# Minibinder variants against a putative head-tail adaptor

The target was a putative head-tail adaptor from Rhodobacterales.

Target sequence: MRTPRLSRRLRLEAPIHAPDGSGGFTKGWFELGALWAEVAPAGPRLAAQPGAIETKLPLKVTVRAAPYGSPSRPEPGQRFRDGARVFPIASVADDAAGRFLLCLAHEEAAL

Starting binder sequence: SSTVTVRKKINIPEEEMGMAQNDVFDAVEEEYPDAAIDIIAEEKDGIFFVIANVTLDTDDKELMEEVEERVREIVEELVEKWENQ

A model of the two together, with the target as the first chain:
Amino acid sequence: MRTPRLSRRLRLEAPIHAPDGSGGFTKGWFELGALWAEVAPAGPRLAAQPGAIETKLPLKVTVRAAPYGSPSRPEPGQRFRDGARVFPIASVADDAAGRFLLCLAHEEAAL
Amino acid sequence: SSTVTVRKKINIPEEEMGMAQNDVFDAVEEEYPDAAIDIIAEEKDGIFFVIANVTLDTDDKELMEEVEERVREIVEELVEKWENQ
């Protein structure tokens, strides 16, 4: 793959479940740090699929590779954030050389 | 295992931080190919930093002091390069 242009700053967040003081839990998000990324649409094939993506905008987010366990390594179930915009991560794959991570994400629709 | 951390301020445009981080990673990996390397780009109060975390499978404190010194030299050299473009 060509060297990505890692020019867009994103925040990486992990889900947490915090006690609510009554024996239950609330879902929250904990910021792990900032990442610089290349963000691109997930390509025309998603737009051409019947019934696909009526409520979600699929994206490919490319970042620098990081070791497993690092707060700089995105994982499925985490999300990227850009201000008020959030992008849950569905999958993460290494590129062929192992230098970058290719994250499949989508922009979460506002309710 | 043992980890050294080098943190250095870098004064470059925000959009260049990701590629500066990439250069630091490549330079450290060249000298320490067996290390676990985690290069973090950070912003605090409008000031950008590059943070190099280098982990080796050893208990040798004297070795890790030498590694930290060398990683600092690499990071400082690359920071100067990027700042003087």
């Amino acid at each position: 793959m060509r060297t990505p242009r890692l020019s867009r700053r994103l925040r990486l967040e992990a889900p947490i479940h915090a006690p609510d003081g009554s024996g239950g839990f609330t879902k929250g998000w904990f910021e792990l740090g900032a990442l610089w990324a290349e963000v691109a649409p997930a390509g025309p094939r998603l737009a051409a699929q019947p019934g696909a993506i009526e409520t979600k905008l699929p994206l490919k987010v490319t970042v620098r590779a990081a070791p497993y366990g690092s707060p700089s390594r995105p994982e499925p179930g985490q999300r990227f954030r850009d201000g008020a915009r959030v992008f849950p991560i569905a999958s993460v794959a290494d590129d062929a050389a192992g230098r970058f991570l290719l994250c499949l994400a989508h922009e979460e629709a506002a309710l | 295992s043992s980890t050294v951390t080098v943190r250095k301020k870098i004064n470059i445009p925000e959009e260049e931080m990701g590629m500066a981080q990439n250069d630091v990673f490549d330079a450290v990996e060249e000298e320490y190919p067996d290390a676990a390397i985690d290069i973090i780009a950070e912003e605090k109060d409008g000031i950008f930093f590059v943070i190099a975390n280098v982990t080796l499978d050893t208990d040798d404190k004297e070795l890790m002091e030498e590694v930290e010194e060398r990683v600092r030299e690499i990071v400082e050299e690359l920071v100067e390069k990027w700042e003087n473009q």

All structures and binding changes below were computed predictions, not measurements.

## 1. Glutamate 43 to asparagine

Glu43, on the binder's second strand, formed a salt bridge with target Arg9. Mutating it to asparagine was predicted to be deleterious. Asn43 still lay against Arg9, but its shorter, uncharged side chain made no salt bridge and may have fitted less well.

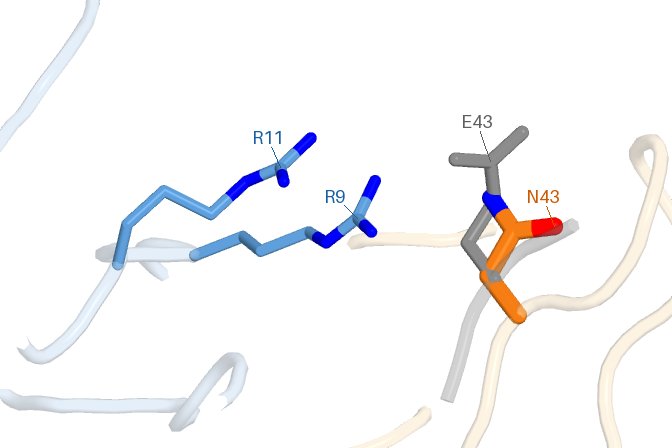
Glutamate 43 (gray) to asparagine (orange), with target Arg9 and Arg11 (blue). Only one of the repeated predictions is pictured each time, with dashes for its possible hydrogen bonds; the description keeps to bonds found in a majority of the models.

## 2. Isoleucine 37 to tryptophan

Tryptophan replaced the binder's second-strand Ile37, which only grazed target Pro67. The predicted effect was neutral. Trp37 made equally little contact, so its extra bulk probably went unused.

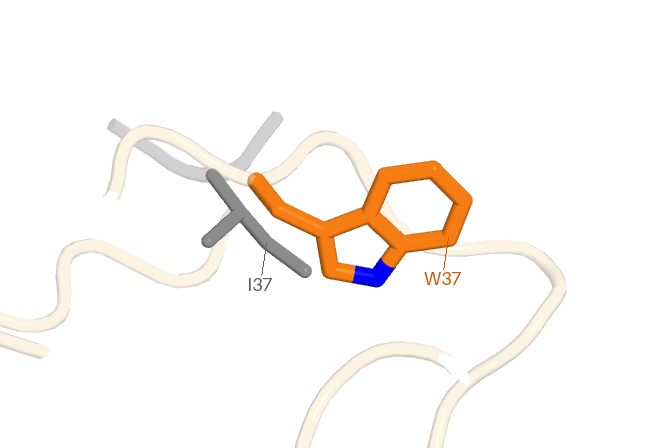
Isoleucine 37 to tryptophan, with no target residue near enough to draw.

## 3. Glutamate 43 to methionine

This candidate exchanged binder Glu43, the salt-bridge partner of target Arg9, for methionine. Neither gain nor loss was predicted. Met43 hardly reached Arg9, which suggested that the salt bridge was dispensable.

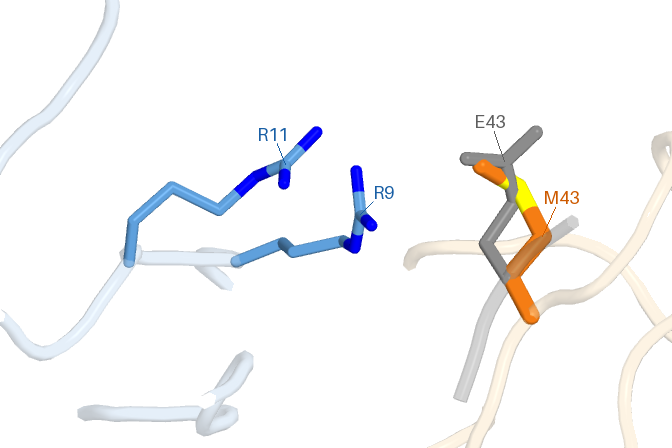
Glutamate 43 to methionine, beside target Arg9 and Arg11.

## 4. Glycine 18 to tyrosine

Gly18, in the binder's first helix, lightly brushed target Leu6 and Trp36. Tyrosine here brought a large predicted loss. The complex could no longer be modelled with confidence, perhaps because the ring needed room where the helix ran close to the target.

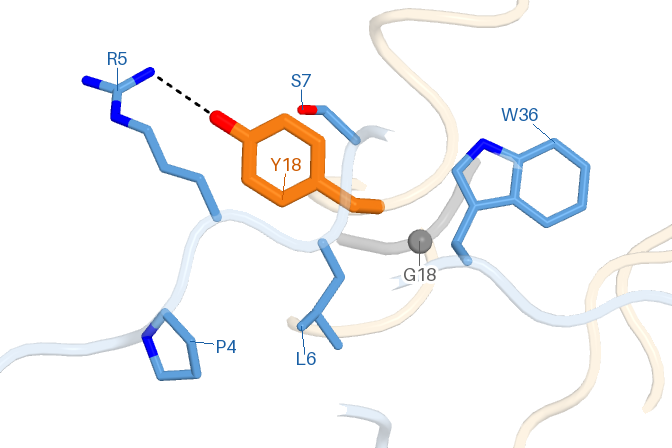
Glycine 18 to tyrosine, with target Pro4, Arg5, Leu6, Ser7 and Trp36.

## 5. Methionine 17 to arginine

On the same binder helix, Met17 rested against target Trp36. Its mutation to arginine was predicted to be strongly deleterious. No reliable binding arrangement emerged; a charged group may have been a poor substitute for nonpolar contact with the indole ring.

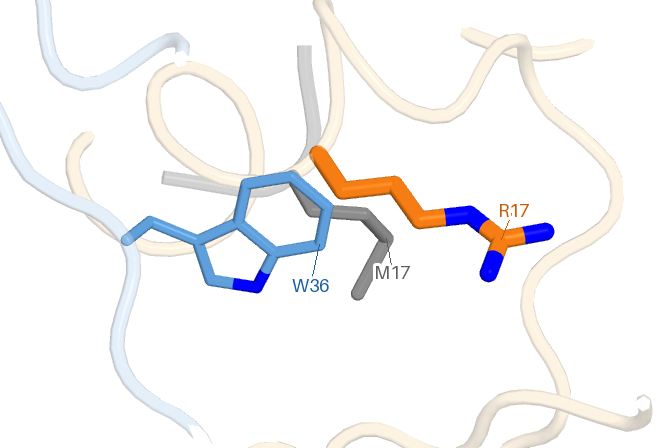
Methionine 17 to arginine, next to target Trp36.

## 6. Asparagine 22 to aspartate

The binder's first-helix Asn22 lay against target Arg64 and hydrogen-bonded to it. Changing it to aspartate gave a predicted loss. Asp22 touched target Arg64 and Phe100 and formed a salt bridge with the arginine, while binder Met19 lost contact with target Leu6. The cost of partly burying a charge may have outweighed the new pairing.

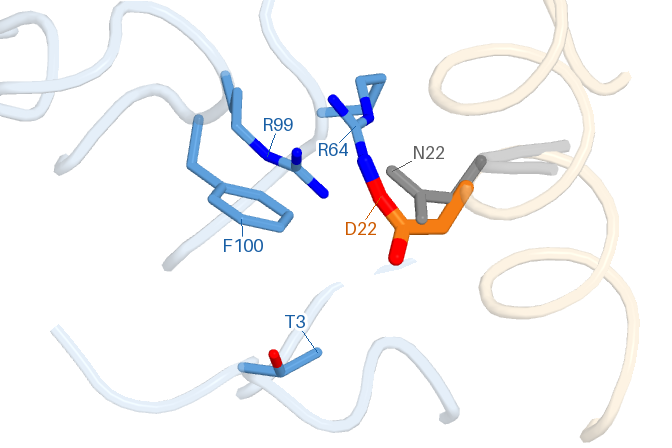
Asparagine 22 to aspartate, among target Thr3, Arg64, Arg99 and Phe100.

## 7. Glycine 18 to leucine

Leucine took the place of the binder's helical Gly18, which skimmed target Leu6 and Trp36. The mutation was predicted to be highly deleterious. The binder's placement became uncertain, as with tyrosine, suggesting a problem of bulk in general.

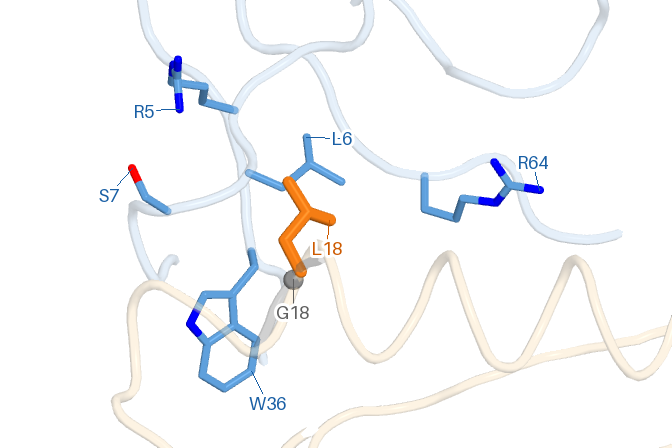
Glycine 18 to leucine, overlaid on the earlier design's pose, with target Leu6, Trp36 and Arg64.

## 8. Methionine 19 to phenylalanine

Met19, on the binder's first helix, nestled against Arg5 and Leu6 in a target loop. A loss was predicted when it became phenylalanine. Phe19 kept the Arg5 contact but traded Leu6 for target Ser7. A rigid ring probably followed this loop less well than flexible methionine.

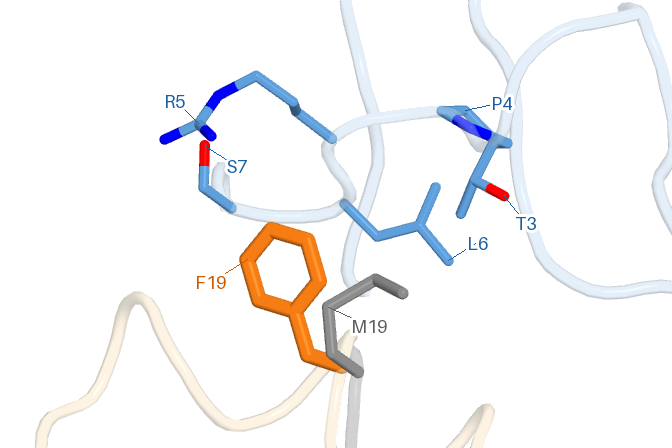
Methionine 19 to phenylalanine, along the target stretch from Thr3 to Ser7.

## 9. Glutamate 43 to glutamine

Binder Glu43, paired with target Arg9, was changed to its amide counterpart, glutamine. This was predicted to be neutral. Gln43 touched Arg9 and hydrogen-bonded to it. With glutamine and methionine tolerated but asparagine disfavored, length seemed to matter more than charge, although methionine's scant contact left the reason unclear.

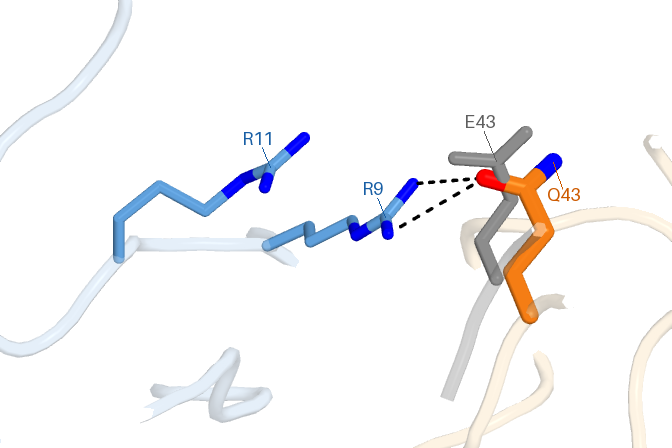
Glutamate 43 to glutamine, near target Arg9 and Arg11.

## 10. Asparagine 22 to leucine

Still on the starting binder, leucine replaced Asn22, the helix residue that hydrogen-bonded to target Arg64. The result was a large predicted gain, and this candidate became the best design so far.

Leu22 settled against target Arg64 and Phe100. Arg64 gained hydrogen bonds from binder Gln21 and the backbone of binder Ile39, while losing its salt bridge with binder Asp26. Binder Phe48 also met target Arg9. Aspartate at position 22 had reached the same two target residues, so the benefit probably came from placing a nonpolar side chain there, leaving other binder groups to satisfy the arginine's polar atoms.

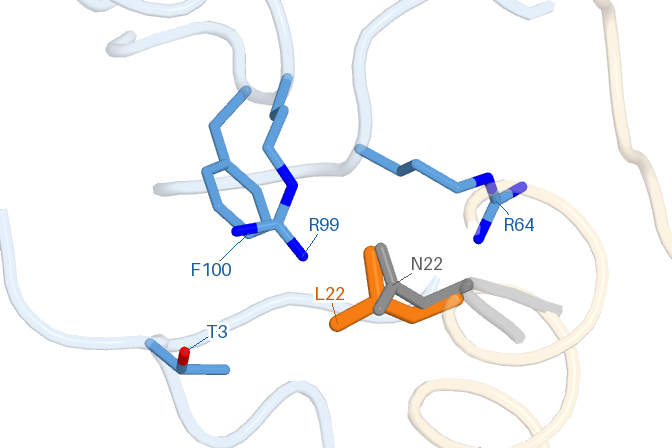
Asparagine 22 to leucine, with target Thr3, Arg64, Arg99 and Phe100.

## 11. Glycine 18 to isoleucine

With Leu22 carried forward, binder Gly18 made only glancing contact with target Leu6, Trp36 and Arg64. Isoleucine at this position was predicted to be severely deleterious. No dependable model of the complex resulted. All three larger residues had behaved alike, consistent with a gap too tight for them.

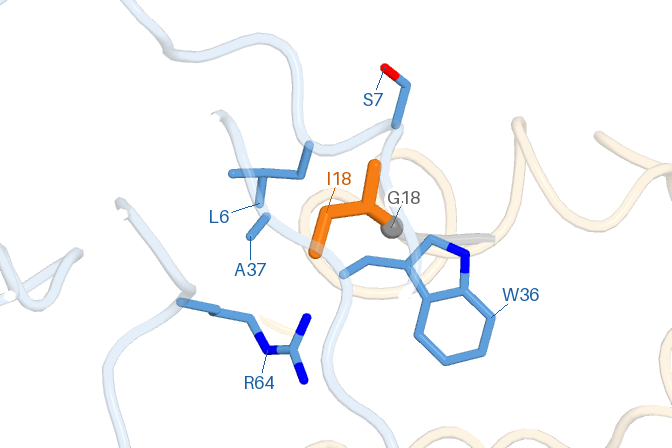
Glycine 18 to isoleucine, overlaid on the earlier design's pose, with target Leu6, Trp36 and Arg64.

## 12. Aspartate 26 to tyrosine

Asp26, on the binder's first helix, held a salt bridge with target Arg99. Mutation to tyrosine left predicted binding essentially unchanged and was not kept. Tyr26 leaned on Arg99 while binder Glu29 took up a salt bridge with it, which may have compensated.

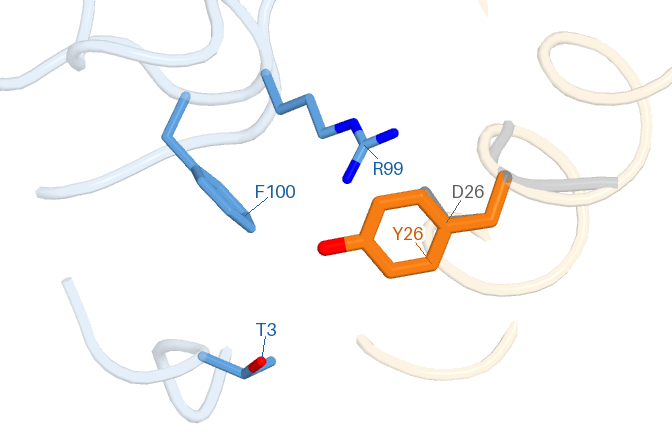
Aspartate 26 to tyrosine, beside target Thr3, Arg99 and Phe100.

## 13. Glutamate 29 to arginine

Further along that helix, binder Glu29 had paired with target Arg99 at the start but had no consistent partner in the best design so far. Reversing its charge with arginine was predicted to be beneficial, and the mutation was carried forward alongside Leu22.

Arg29 hydrogen-bonded to the backbone of target Ala97 and Gly98. On the binder's second strand, Ala36 gained contact with target Pro67, and Ile39 closed against target Arg64. Arginine's long, hydrogen-donating side chain likely suited the loop's carbonyl oxygens, which glutamate could not engage.

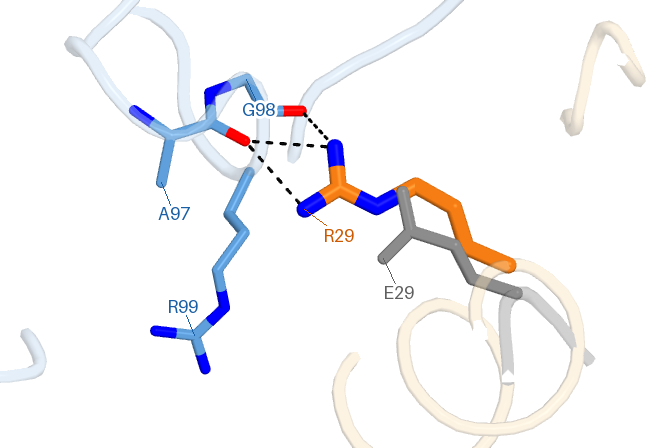
Glutamate 29 to arginine, with target Ala97, Gly98 and Arg99.

## 14. Isoleucine 39 to methionine

The binder's second-strand Ile39 touched target Arg64 and bonded to it through its own backbone. Methionine was predicted to be neutral and was not retained. Met39 preserved both interactions. Binder Asp38 gained a hydrogen bond to target Ser72, while binder Leu22 lost contact with Arg64 and binder Arg29 lost its bond to target Gly98. These shifts may have cancelled out.

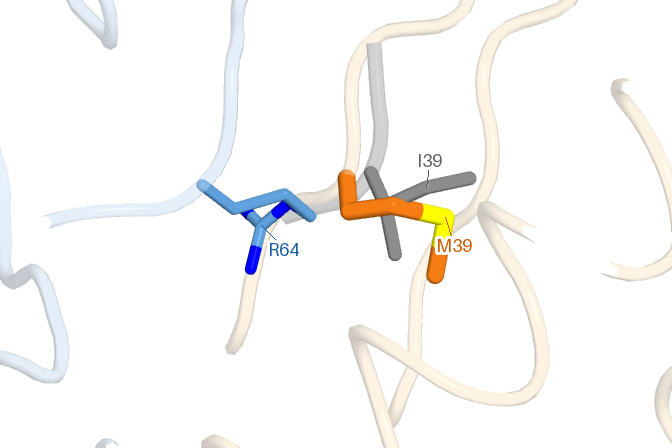
Isoleucine 39 to methionine, next to target Arg64.

## 15. Glutamine 21 to methionine

Gln21, in the binder's first helix, sat against target Arg64 and hydrogen-bonded to it. Substituting methionine produced no clear predicted change, so glutamine stayed. Met21 contacted target Trp36 as well as Arg64, and the added packing plausibly offset the missing hydrogen bond.

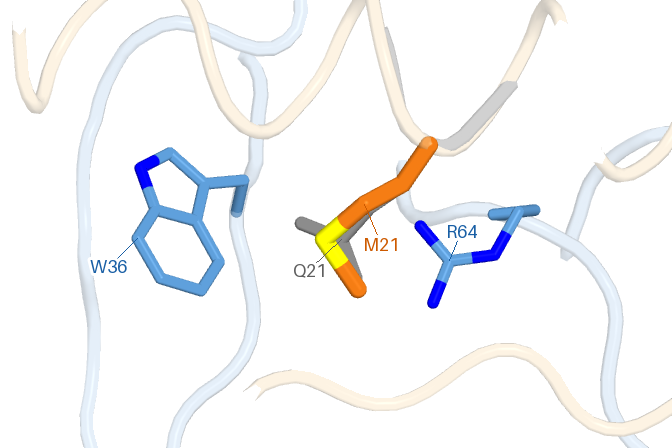
Glutamine 21 to methionine, with target Trp36 and Arg64.

## 16. Aspartate 38 to alanine

On the binder's second strand, Asp38 rested on target Pro67 and hydrogen-bonded to target Ser70. Trimming it to alanine caused a large predicted loss. The binder could not be placed confidently, suggesting that the carboxylate had helped anchor it to this loop.

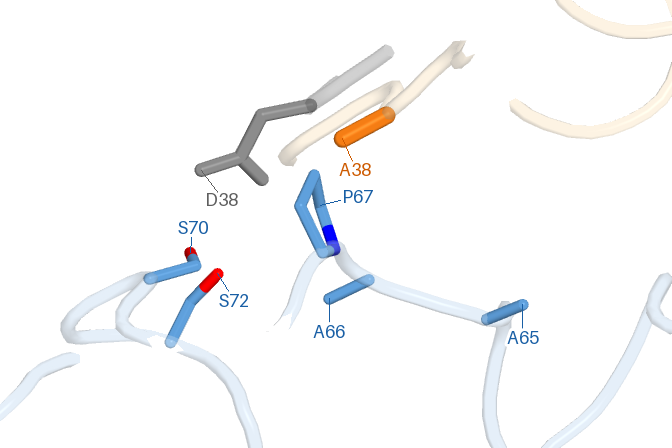
Aspartate 38 to alanine, near target Pro67, Ser70 and Ser72.

## 17. Aspartate 38 to threonine

Threonine, small and polar, replaced binder Asp38 at its contact with target Pro67 and Ser70. It too was predicted to be strongly deleterious. The binder shifted on the target, Thr38 found no stable partner, and binder Ala36 parted from Pro67. Like alanine, threonine apparently lacked the reach or charge to stand in for aspartate.

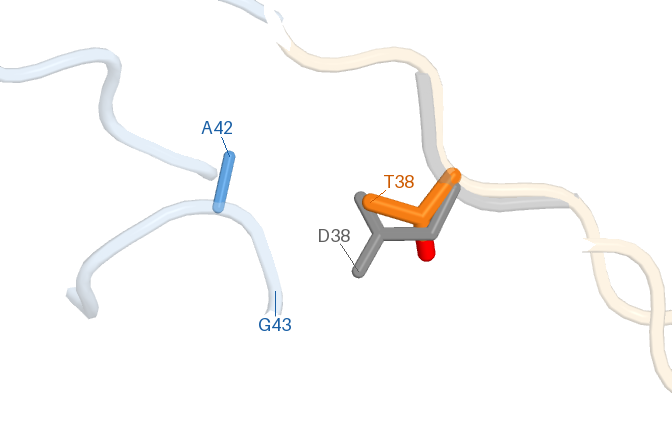
Aspartate 38 to threonine, with the earlier binder overlaid on the candidate's pose, near target Ala42 and Gly43.

## The best design and what the target favored

The best design overall combined asparagine 22 to leucine with glutamate 29 to arginine. It showed a large predicted gain over the start, with a confidently modelled interface.

Final binder sequence: SSTVTVRKKINIPEEEMGMAQLDVFDAVREEYPDAAIDIIAEEKDGIFFVIANVTLDTDDKELMEEVEERVREIVEELVEKWENQ

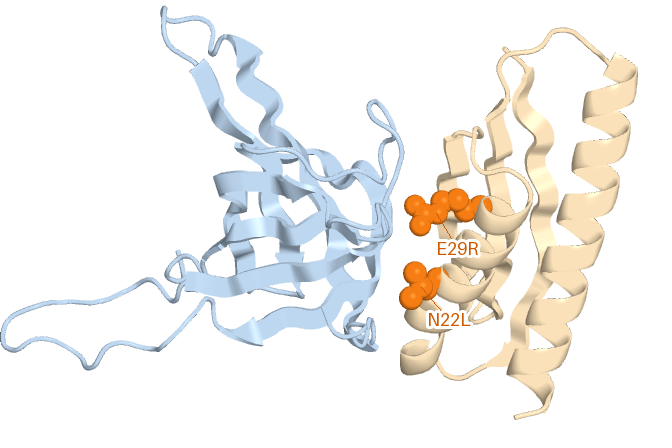
The final complex, with the target pale blue, the binder pale orange, and binder Leu22 and Arg29 as orange spheres.

The predictions favored a binder whose first helix and second strand together covered target Trp36 and Arg64. On the helix, they preferred nonpolar leucine at 22 against target Arg64 and Phe100, and a long hydrogen-bond donor, arginine, at 29 for the backbone of target Ala97 and Gly98. They also favored keeping flexible, nonpolar methionine at 17 against target Trp36 and at 19 against target Arg5 and Leu6, with tiny glycine between them. On the strand, aspartate at 38 was preferred opposite target Pro67 and Ser70.

Binder positions 21, 26, 37 and 39 each tolerated the one alternative tried, and position 43 accepted longer side chains with or without a charge. The predictions argued against bulk at 18, arginine at 17, an aromatic ring at 19, a negative charge at 22, the shorter asparagine at 43, and alanine or threonine at 38.